# Mutations in a nanobody designed against a bacterial DUF3240 protein

The target is a bacterial protein of the DUF3240 family, possibly a single domain of it.

Target sequence: MKFLIITSVKEHEKDVLNLFKKAKITAFSDVDINGFKTNSAENLIDNWFSNSTDKIRSTLFFTFTEKEKIAVLLEAFKQFNQQKNLINPLRAIVLDVAQFI

Starting nanobody: EVQLVESGGGLVQAGGSLRLSCAASGFIFDDDVAYWYRQAPGKEREWVAAIFGRSTAIYADSVKGRFTISRDNSKNTVYLQMNSLKPEDTAVYYCNVDLDDDDGNTKDYWGQGTQVTVSS

Predicted starting complex, target first:
Amino acid sequence: MKFLIITSVKEHEKDVLNLFKKAKITAFSDVDINGFKTNSAENLIDNWFSNSTDKIRSTLFFTFTEKEKIAVLLEAFKQFNQQKNLINPLRAIVLDVAQFI
Amino acid sequence: EVQLVESGGGLVQAGGSLRLSCAASGFIFDDDVAYWYRQAPGKEREWVAAIFGRSTAIYADSVKGRFTISRDNSKNTVYLQMNSLKPEDTAVYYCNVDLDDDDGNTKDYWGQGTQVTVSS
Repeated sequence: MKFLIITSVKEHEKDVLNLFKKAKITAFSDVDINGFKTNSAENLIDNWFSNSTDKIRSTLFFTFTEKEKIAVLLEAFKQFNQQKNLINPLRAIVLDVAQFI
Repeated sequence: EVQLVESGGGLVQAGGSLRLSCAASGFIFDDDVAYWYRQAPGKEREWVAAIFGRSTAIYADSVKGRFTISRDNSKNTVYLQMNSLKPEDTAVYYCNVDLDDDDGNTKDYWGQGTQVTVSS
């Protein structure tokens, strides 16, 4: 049993759903999120005079699934990111589950 | 009409080899992802292998090093070479493809399956 977290910019939300179908993932949850990218600490003075913060509308998906489906999904995500040469690639994090109910 | 037809199954002794074929009609393999699944009696269908594009292949741990998935786009066919077969590999093997439709939705297609029986 693994826990999978995926983040995607909103314009790729349908692509993630199609990739879930390819990996035979039939149960998952999603939530709308904002992705933030702030300037480095070295640029704090410059940011102080700037009103802009990079905010990217995104979706977080999560599911509990077995490692075989994750293997398929991760390769599918890799192919998608490479084929599209994305500025904002799909991100996936796989965690071990110590306990569940 | 999309159709997938598996062939090449049969009875083989443990340690033997078989090559399964999945012939496709109603579409032409290109950058599609093709899969092999199997289902033993009384068990859930399980993933065996996938091929992405022409040559990027991934495998379930239970078959890694023994099975090889490949495709020949000139014959519109996906193969599963099964070596060092074990009784645990006994199952109906299914070819599967997920195709995008005109609306950008993914549709799931399965073949009828081919029986592989590995005797001890």

The site has two parts. One is a lysine-rich helix (Lys14, Asn18, Lys21, Lys22) leading into a loop that carries Lys24. The other is a helical face that mixes polar residues (Glu68, Glu75, Gln79) with small hydrophobic ones (Ala71, Val72, Ala76). Numbering is sequential along each chain, including the nanobody.

All structures and effects on binding here are computed, not measured. Each variant is built on and compared with the working design, the best one up to that point.

## CDR2 and CDR3 across the site

If F52K+D108S is applied to the binder, binding is predicted to fall sharply. Binder Phe52 originally lies against target Glu75, Ala76 and Gln79, while Asp108 forms a salt bridge with target Lys24. The variant has no reliable pose. Losing the salt bridge or placing a charge beside the helix could each be responsible.

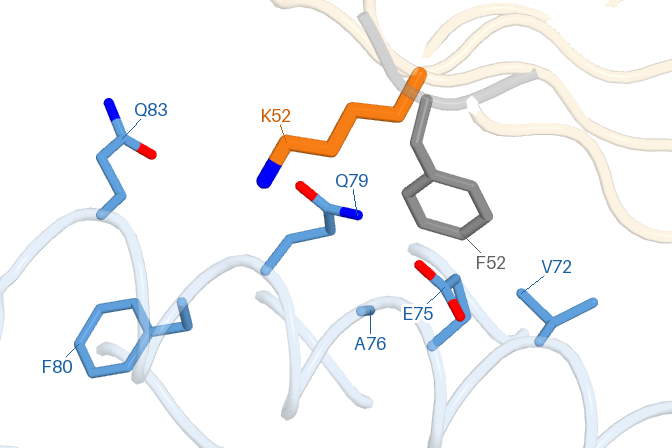
F52K, overlaid on the earlier pose near target Glu75, Ala76 and Gln79, with the old side chain gray, the new one orange and target residues blue. The close-ups each come from a single predicted structure, whose polar contacts are dashed; the text follows the consensus of the predictions, so the two can differ.

In silico, the affinity of F52E+N105G is on par with the working design. The binder gives up the Phe52 packing and the hydrogen bond from Asn105 to target Lys14, and neither replacement makes a lasting contact. This suggests that neither original side chain is essential.

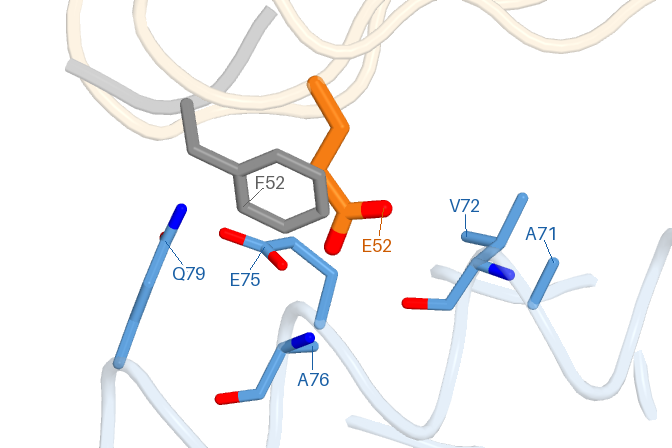
F52E near target Val72, Glu75, Ala76 and Gln79.

The modelled effect of T106V on binding is neutral. Valine resembles threonine in shape and keeps the packing against target Asn18, Lys21 and Lys22. The hydrogen bond to Asn18 disappears, and one appears from the binder backbone to Lys21, so the hydroxyl seems dispensable.

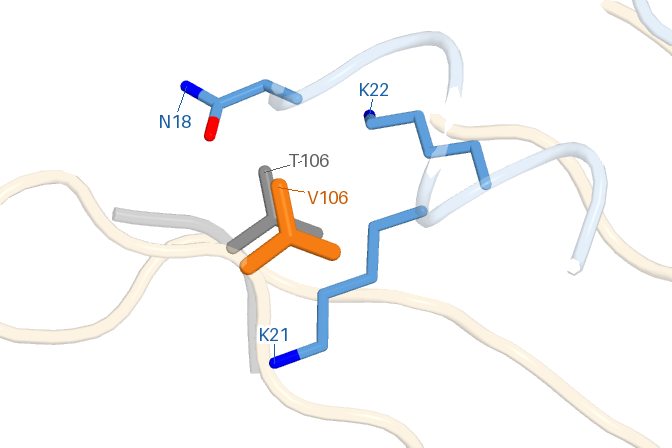
T106V beside target Asn18, Lys21 and Lys22.

When T56S is introduced, the complex is predicted to be about as tight as before. Binder Thr56 rests against target Glu75, whereas serine hydrogen-bonds to it, apparently an even trade. The starting sequence remains the working design.

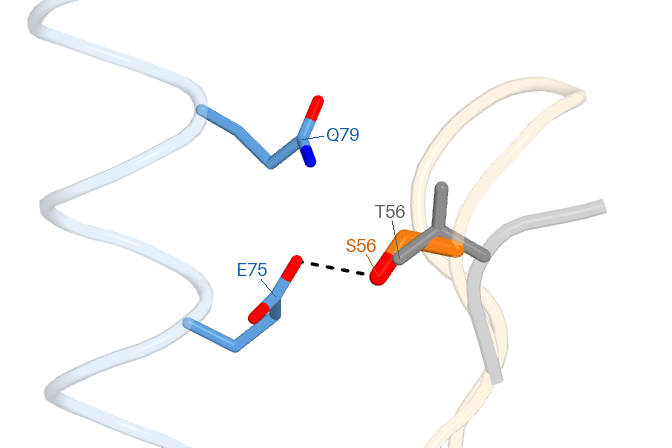
T56S with target Glu75 and Gln79.

## Contacts around target Lys22 and Val72

If Y35V is applied, binding is expected to drop steeply. Binder Tyr35, in CDR1, spans both parts of the site, hydrogen-bonding to the backbone of target Lys22 and touching Val72. Valine has neither the reach nor the hydroxyl, which probably explains why no dependable pose emerges.

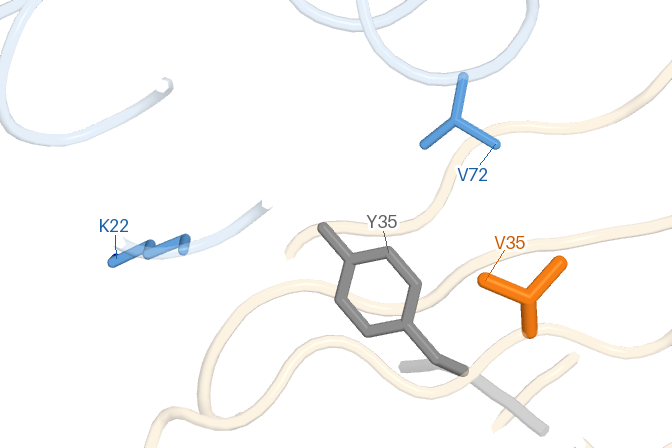
Y35V with target Lys22 and Val72.

The computed affinity of T56V+T106S declines relative to the working design. Valine removes the binder's hydroxyl beside target Glu75, and serine removes a methyl group beside Asn18, Lys21 and Lys22. Either could matter, but the pose is too uncertain to tell.

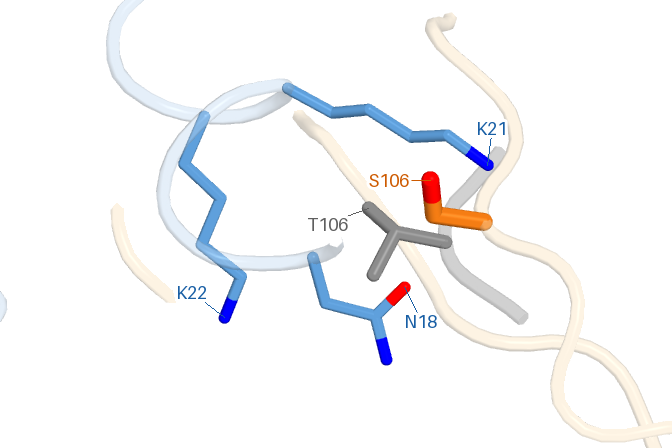
T106S, overlaid on the earlier pose beside target Asn18, Lys21 and Lys22.

The predicted effect of F52I is strongly positive. Isoleucine keeps the contacts with target Glu75 and Ala76 and releases Gln79. Binder Val33 now meets target Val72 as Tyr35 and Trp47 leave it, while Tyr35 gains target Lys24 and Ile58 gains target Glu68. A compact, branched side chain may let the binder settle better against the helix than the ring does. F52I is carried forward into the working design.

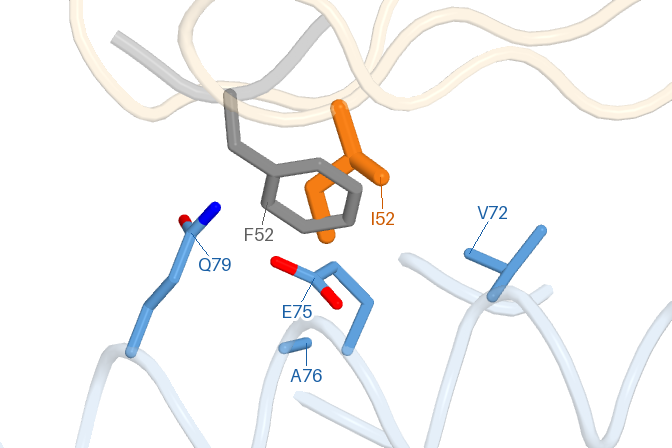
F52I with target Val72, Glu75, Ala76 and Gln79.

When Y35F+G104P is introduced, the modelled complex is much weaker. Binder Phe35 touches target Lys22, Lys24 and Val72 but cannot make the tyrosine's hydrogen bond. Pro104 loses the backbone hydrogen bond that glycine makes to target Asn18, and binder Asp98 loses its salt bridge to Lys24. The extra ring packing does not appear to replace these polar contacts, though the two mutations cannot be separated.

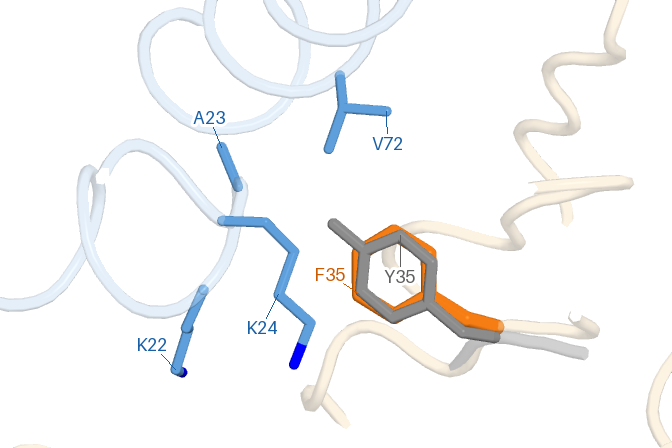
Y35F with target Lys22, Ala23, Lys24 and Val72.

## The Lys24 loop and the flanking helices

If T56Y+N96K is applied, predicted binding falls sharply. A large ring replaces binder Thr56 beside target Glu75, and lysine replaces Asn96, which hydrogen-bonds to target Lys24. No credible pose results. Crowding and repulsion between the lysines are both plausible causes.

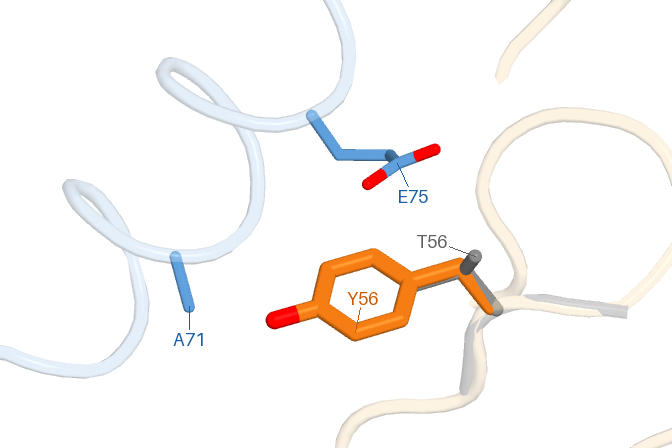
T56Y, overlaid on the earlier pose near target Ala71 and Glu75.

In silico, Y59N+G104R matches the working design in affinity. Binder Tyr59 only grazes target Glu68, and asparagine makes no persistent contact. Arg104 keeps the backbone hydrogen bond to target Asn18, lies against Lys14 and forms a salt bridge with Asp15. These additions bring no net gain, perhaps because they are exposed to solvent or because binder Ile58 also leaves Glu68. Neither mutation is kept.

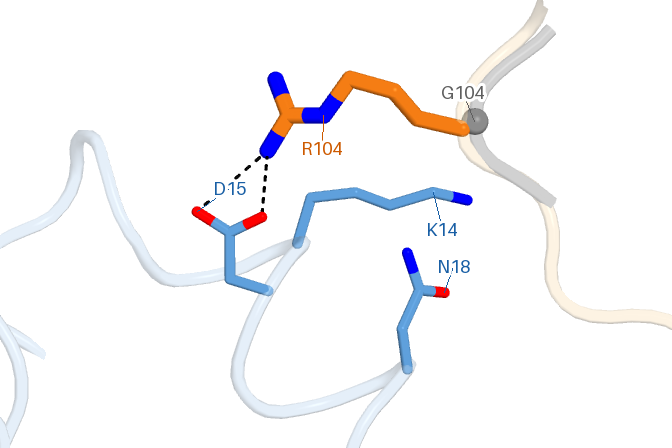
G104R with target Lys14, Asp15 and Asn18.

The computed effect of I58K+T106Q on binding is negative. Binder Ile58 covers target Glu68, Ala71 and Val72, but lysine retains only Ala71. Gln106 touches only target Lys21, and neighboring CDR3 residues lose their bonds to Lys14, Asn18 and Lys22. Long, flexible side chains seem to fit less closely than the branched originals, although either mutation could dominate.

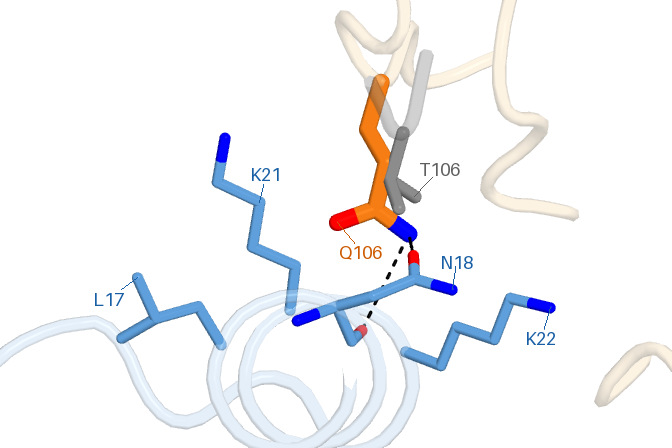
T106Q with target Asn18, Lys21 and Lys22.

When Y35D+T106E is introduced, the complex is predicted to be far weaker. The binder loses the tyrosine that contacts target Lys22 and Lys24, along with the threonine nestled against Asn18, Lys21 and Lys22, and its pose becomes uncertain. Negative charge near these lysines does not appear to make up for lost shape.

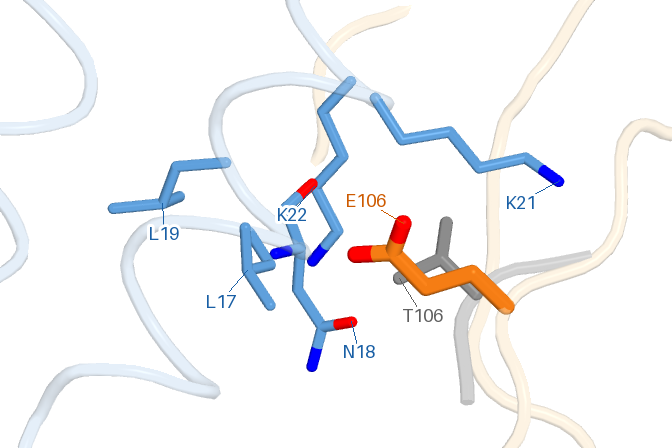
T106E, overlaid on the earlier pose near target Asn18, Lys21 and Lys22.

## CDR1 and CDR3 at the center of the site

If V33F is applied, binding is expected to go down. Binder Val33 touches target Val72, and phenylalanine reaches further, to Lys22 and Ala76. However, binder Ile52 loses Ala76 and Ile58 loses Glu68. The ring probably adds its contacts at the expense of CDR2 packing.

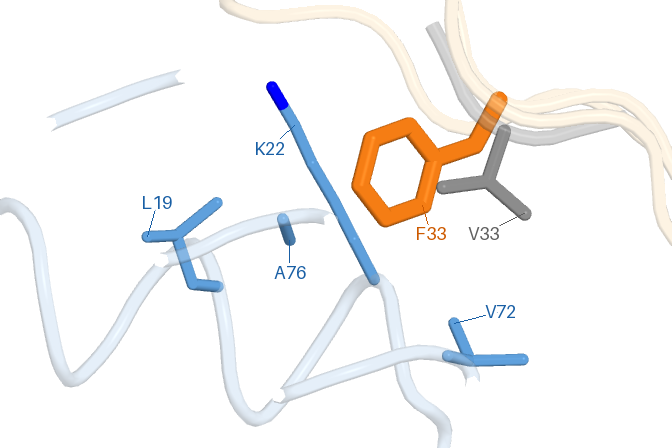
V33F among target Leu19, Lys22, Val72 and Ala76.

The modelled affinity of Y35R+D108N falls far below that of the working design. Arginine replaces binder Tyr35 with a positive charge near target Lys22 and Lys24, while asparagine removes the charge that pairs Asp108 with Lys24. Both changes plausibly disfavor this basic patch, but there is no trustworthy pose to confirm it.

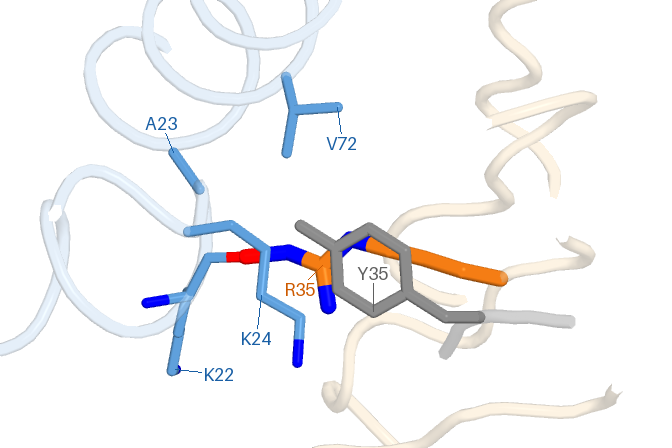
Y35R with target Lys22, Ala23, Lys24 and Val72.

The predicted effect of N96D+D98R is strongly negative. Binder Asp96 turns a hydrogen bond with target Lys24 into a salt bridge. Arg98, however, gives up the original salt bridge to Lys24 and lies against Lys21 and Lys24, and binder Asp100 loses its pairing with target Lys22. Positive charge among the lysines is the likelier cause, though N96D is not tested alone.

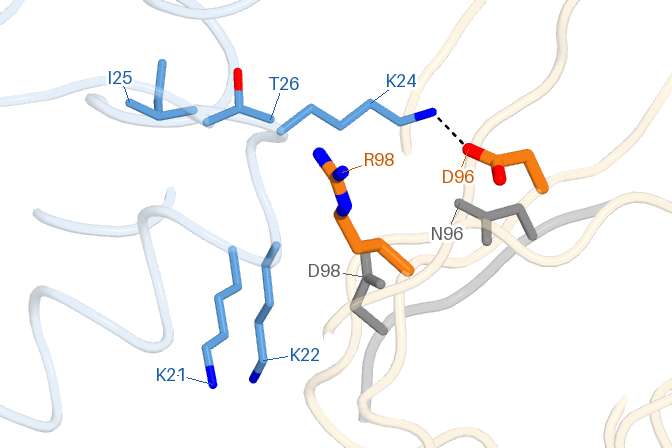
N96D+D98R near target Lys21, Lys22 and Lys24.

When I28L+T106V is introduced, the computed complex is tighter. Binder position 28 has no stable target contact before or after. Val106 keeps the packing on target Asn18, Lys21 and Lys22 without the hydrogen bonds of Thr106, and binder Val33 gains Lys22. These contacts do not clearly explain the improvement. T106V was neutral before F52I was added, so neither mutation can be credited alone. Both join the working design.

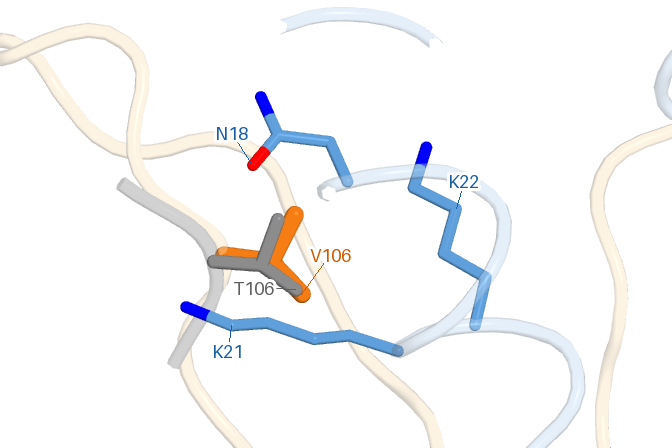
T106V with target Asn18, Lys21 and Lys22.

If V33F is applied to this updated design, binding is predicted to drop steeply. Binder Val33 already touches target Lys22 and Val72, so the ring adds only Ala76. Binder Ile52 again loses Ala76 and Ile58 loses Glu68, while the salt bridge from Asp32 to target Lys22 also breaks. The position appears to suit a small side chain in both backgrounds.

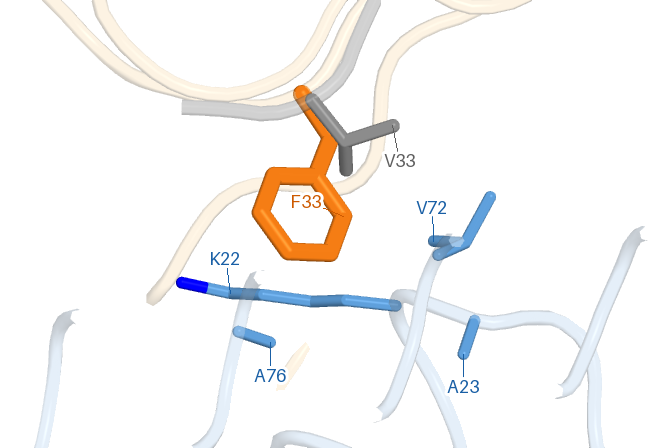
V33F among target Lys22, Ala23, Val72 and Ala76.

## The resulting interface

The best design overall carries I28L+F52I+T106V. It is predicted to bind far better than the starting nanobody, and its modelled interface has moderate confidence.

Final sequence: EVQLVESGGGLVQAGGSLRLSCAASGFLFDDDVAYWYRQAPGKEREWVAAIIGRSTAIYADSVKGRFTISRDNSKNTVYLQMNSLKPEDTAVYYCNVDLDDDDGNVKDYWGQGTQVTVSS

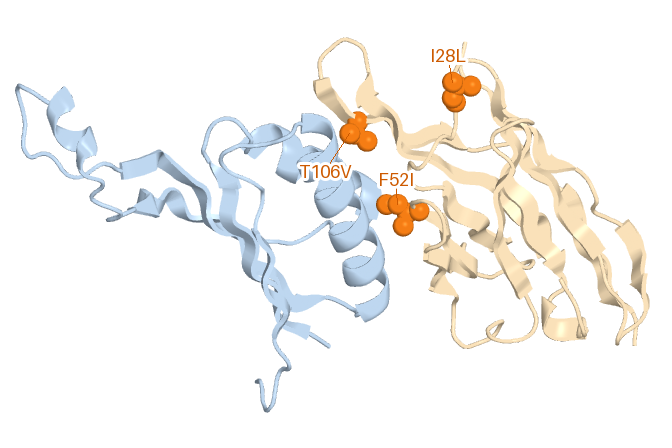
The whole final complex, with the target pale blue, the binder pale orange and side chains that differ from the start as orange spheres.

## What the target wants from a binder

On the lysine-rich side, the predictions favor tyrosine at binder position 35, where it bonds to the backbone of target Lys22 and packs against Lys24. Every variant replacing it fares much worse, although only Y35V isolates the position. Acidic and polar partners surround these lysines: binder Asp32 and Asp100 pair with Lys22, Asp98 and Asp108 pair with Lys24, and Asn96 hydrogen-bonds to Lys24. Position 106 suits a small branched residue, valine or threonine, against target Asn18, Lys21 and Lys22.

On the helical face around target Val72 and Ala76, the predictions favor compact hydrophobic side chains: valine at binder position 33 and isoleucine at 52 and 58. Position 56 accepts serine or threonine.

The predictions argue against phenylalanine at 33 and, less firmly because the mutations come in pairs, against positive charge near target Lys24, proline at 104 and long polar residues at 58 or 106. Extra contacts are not favored when they disturb the packing around them.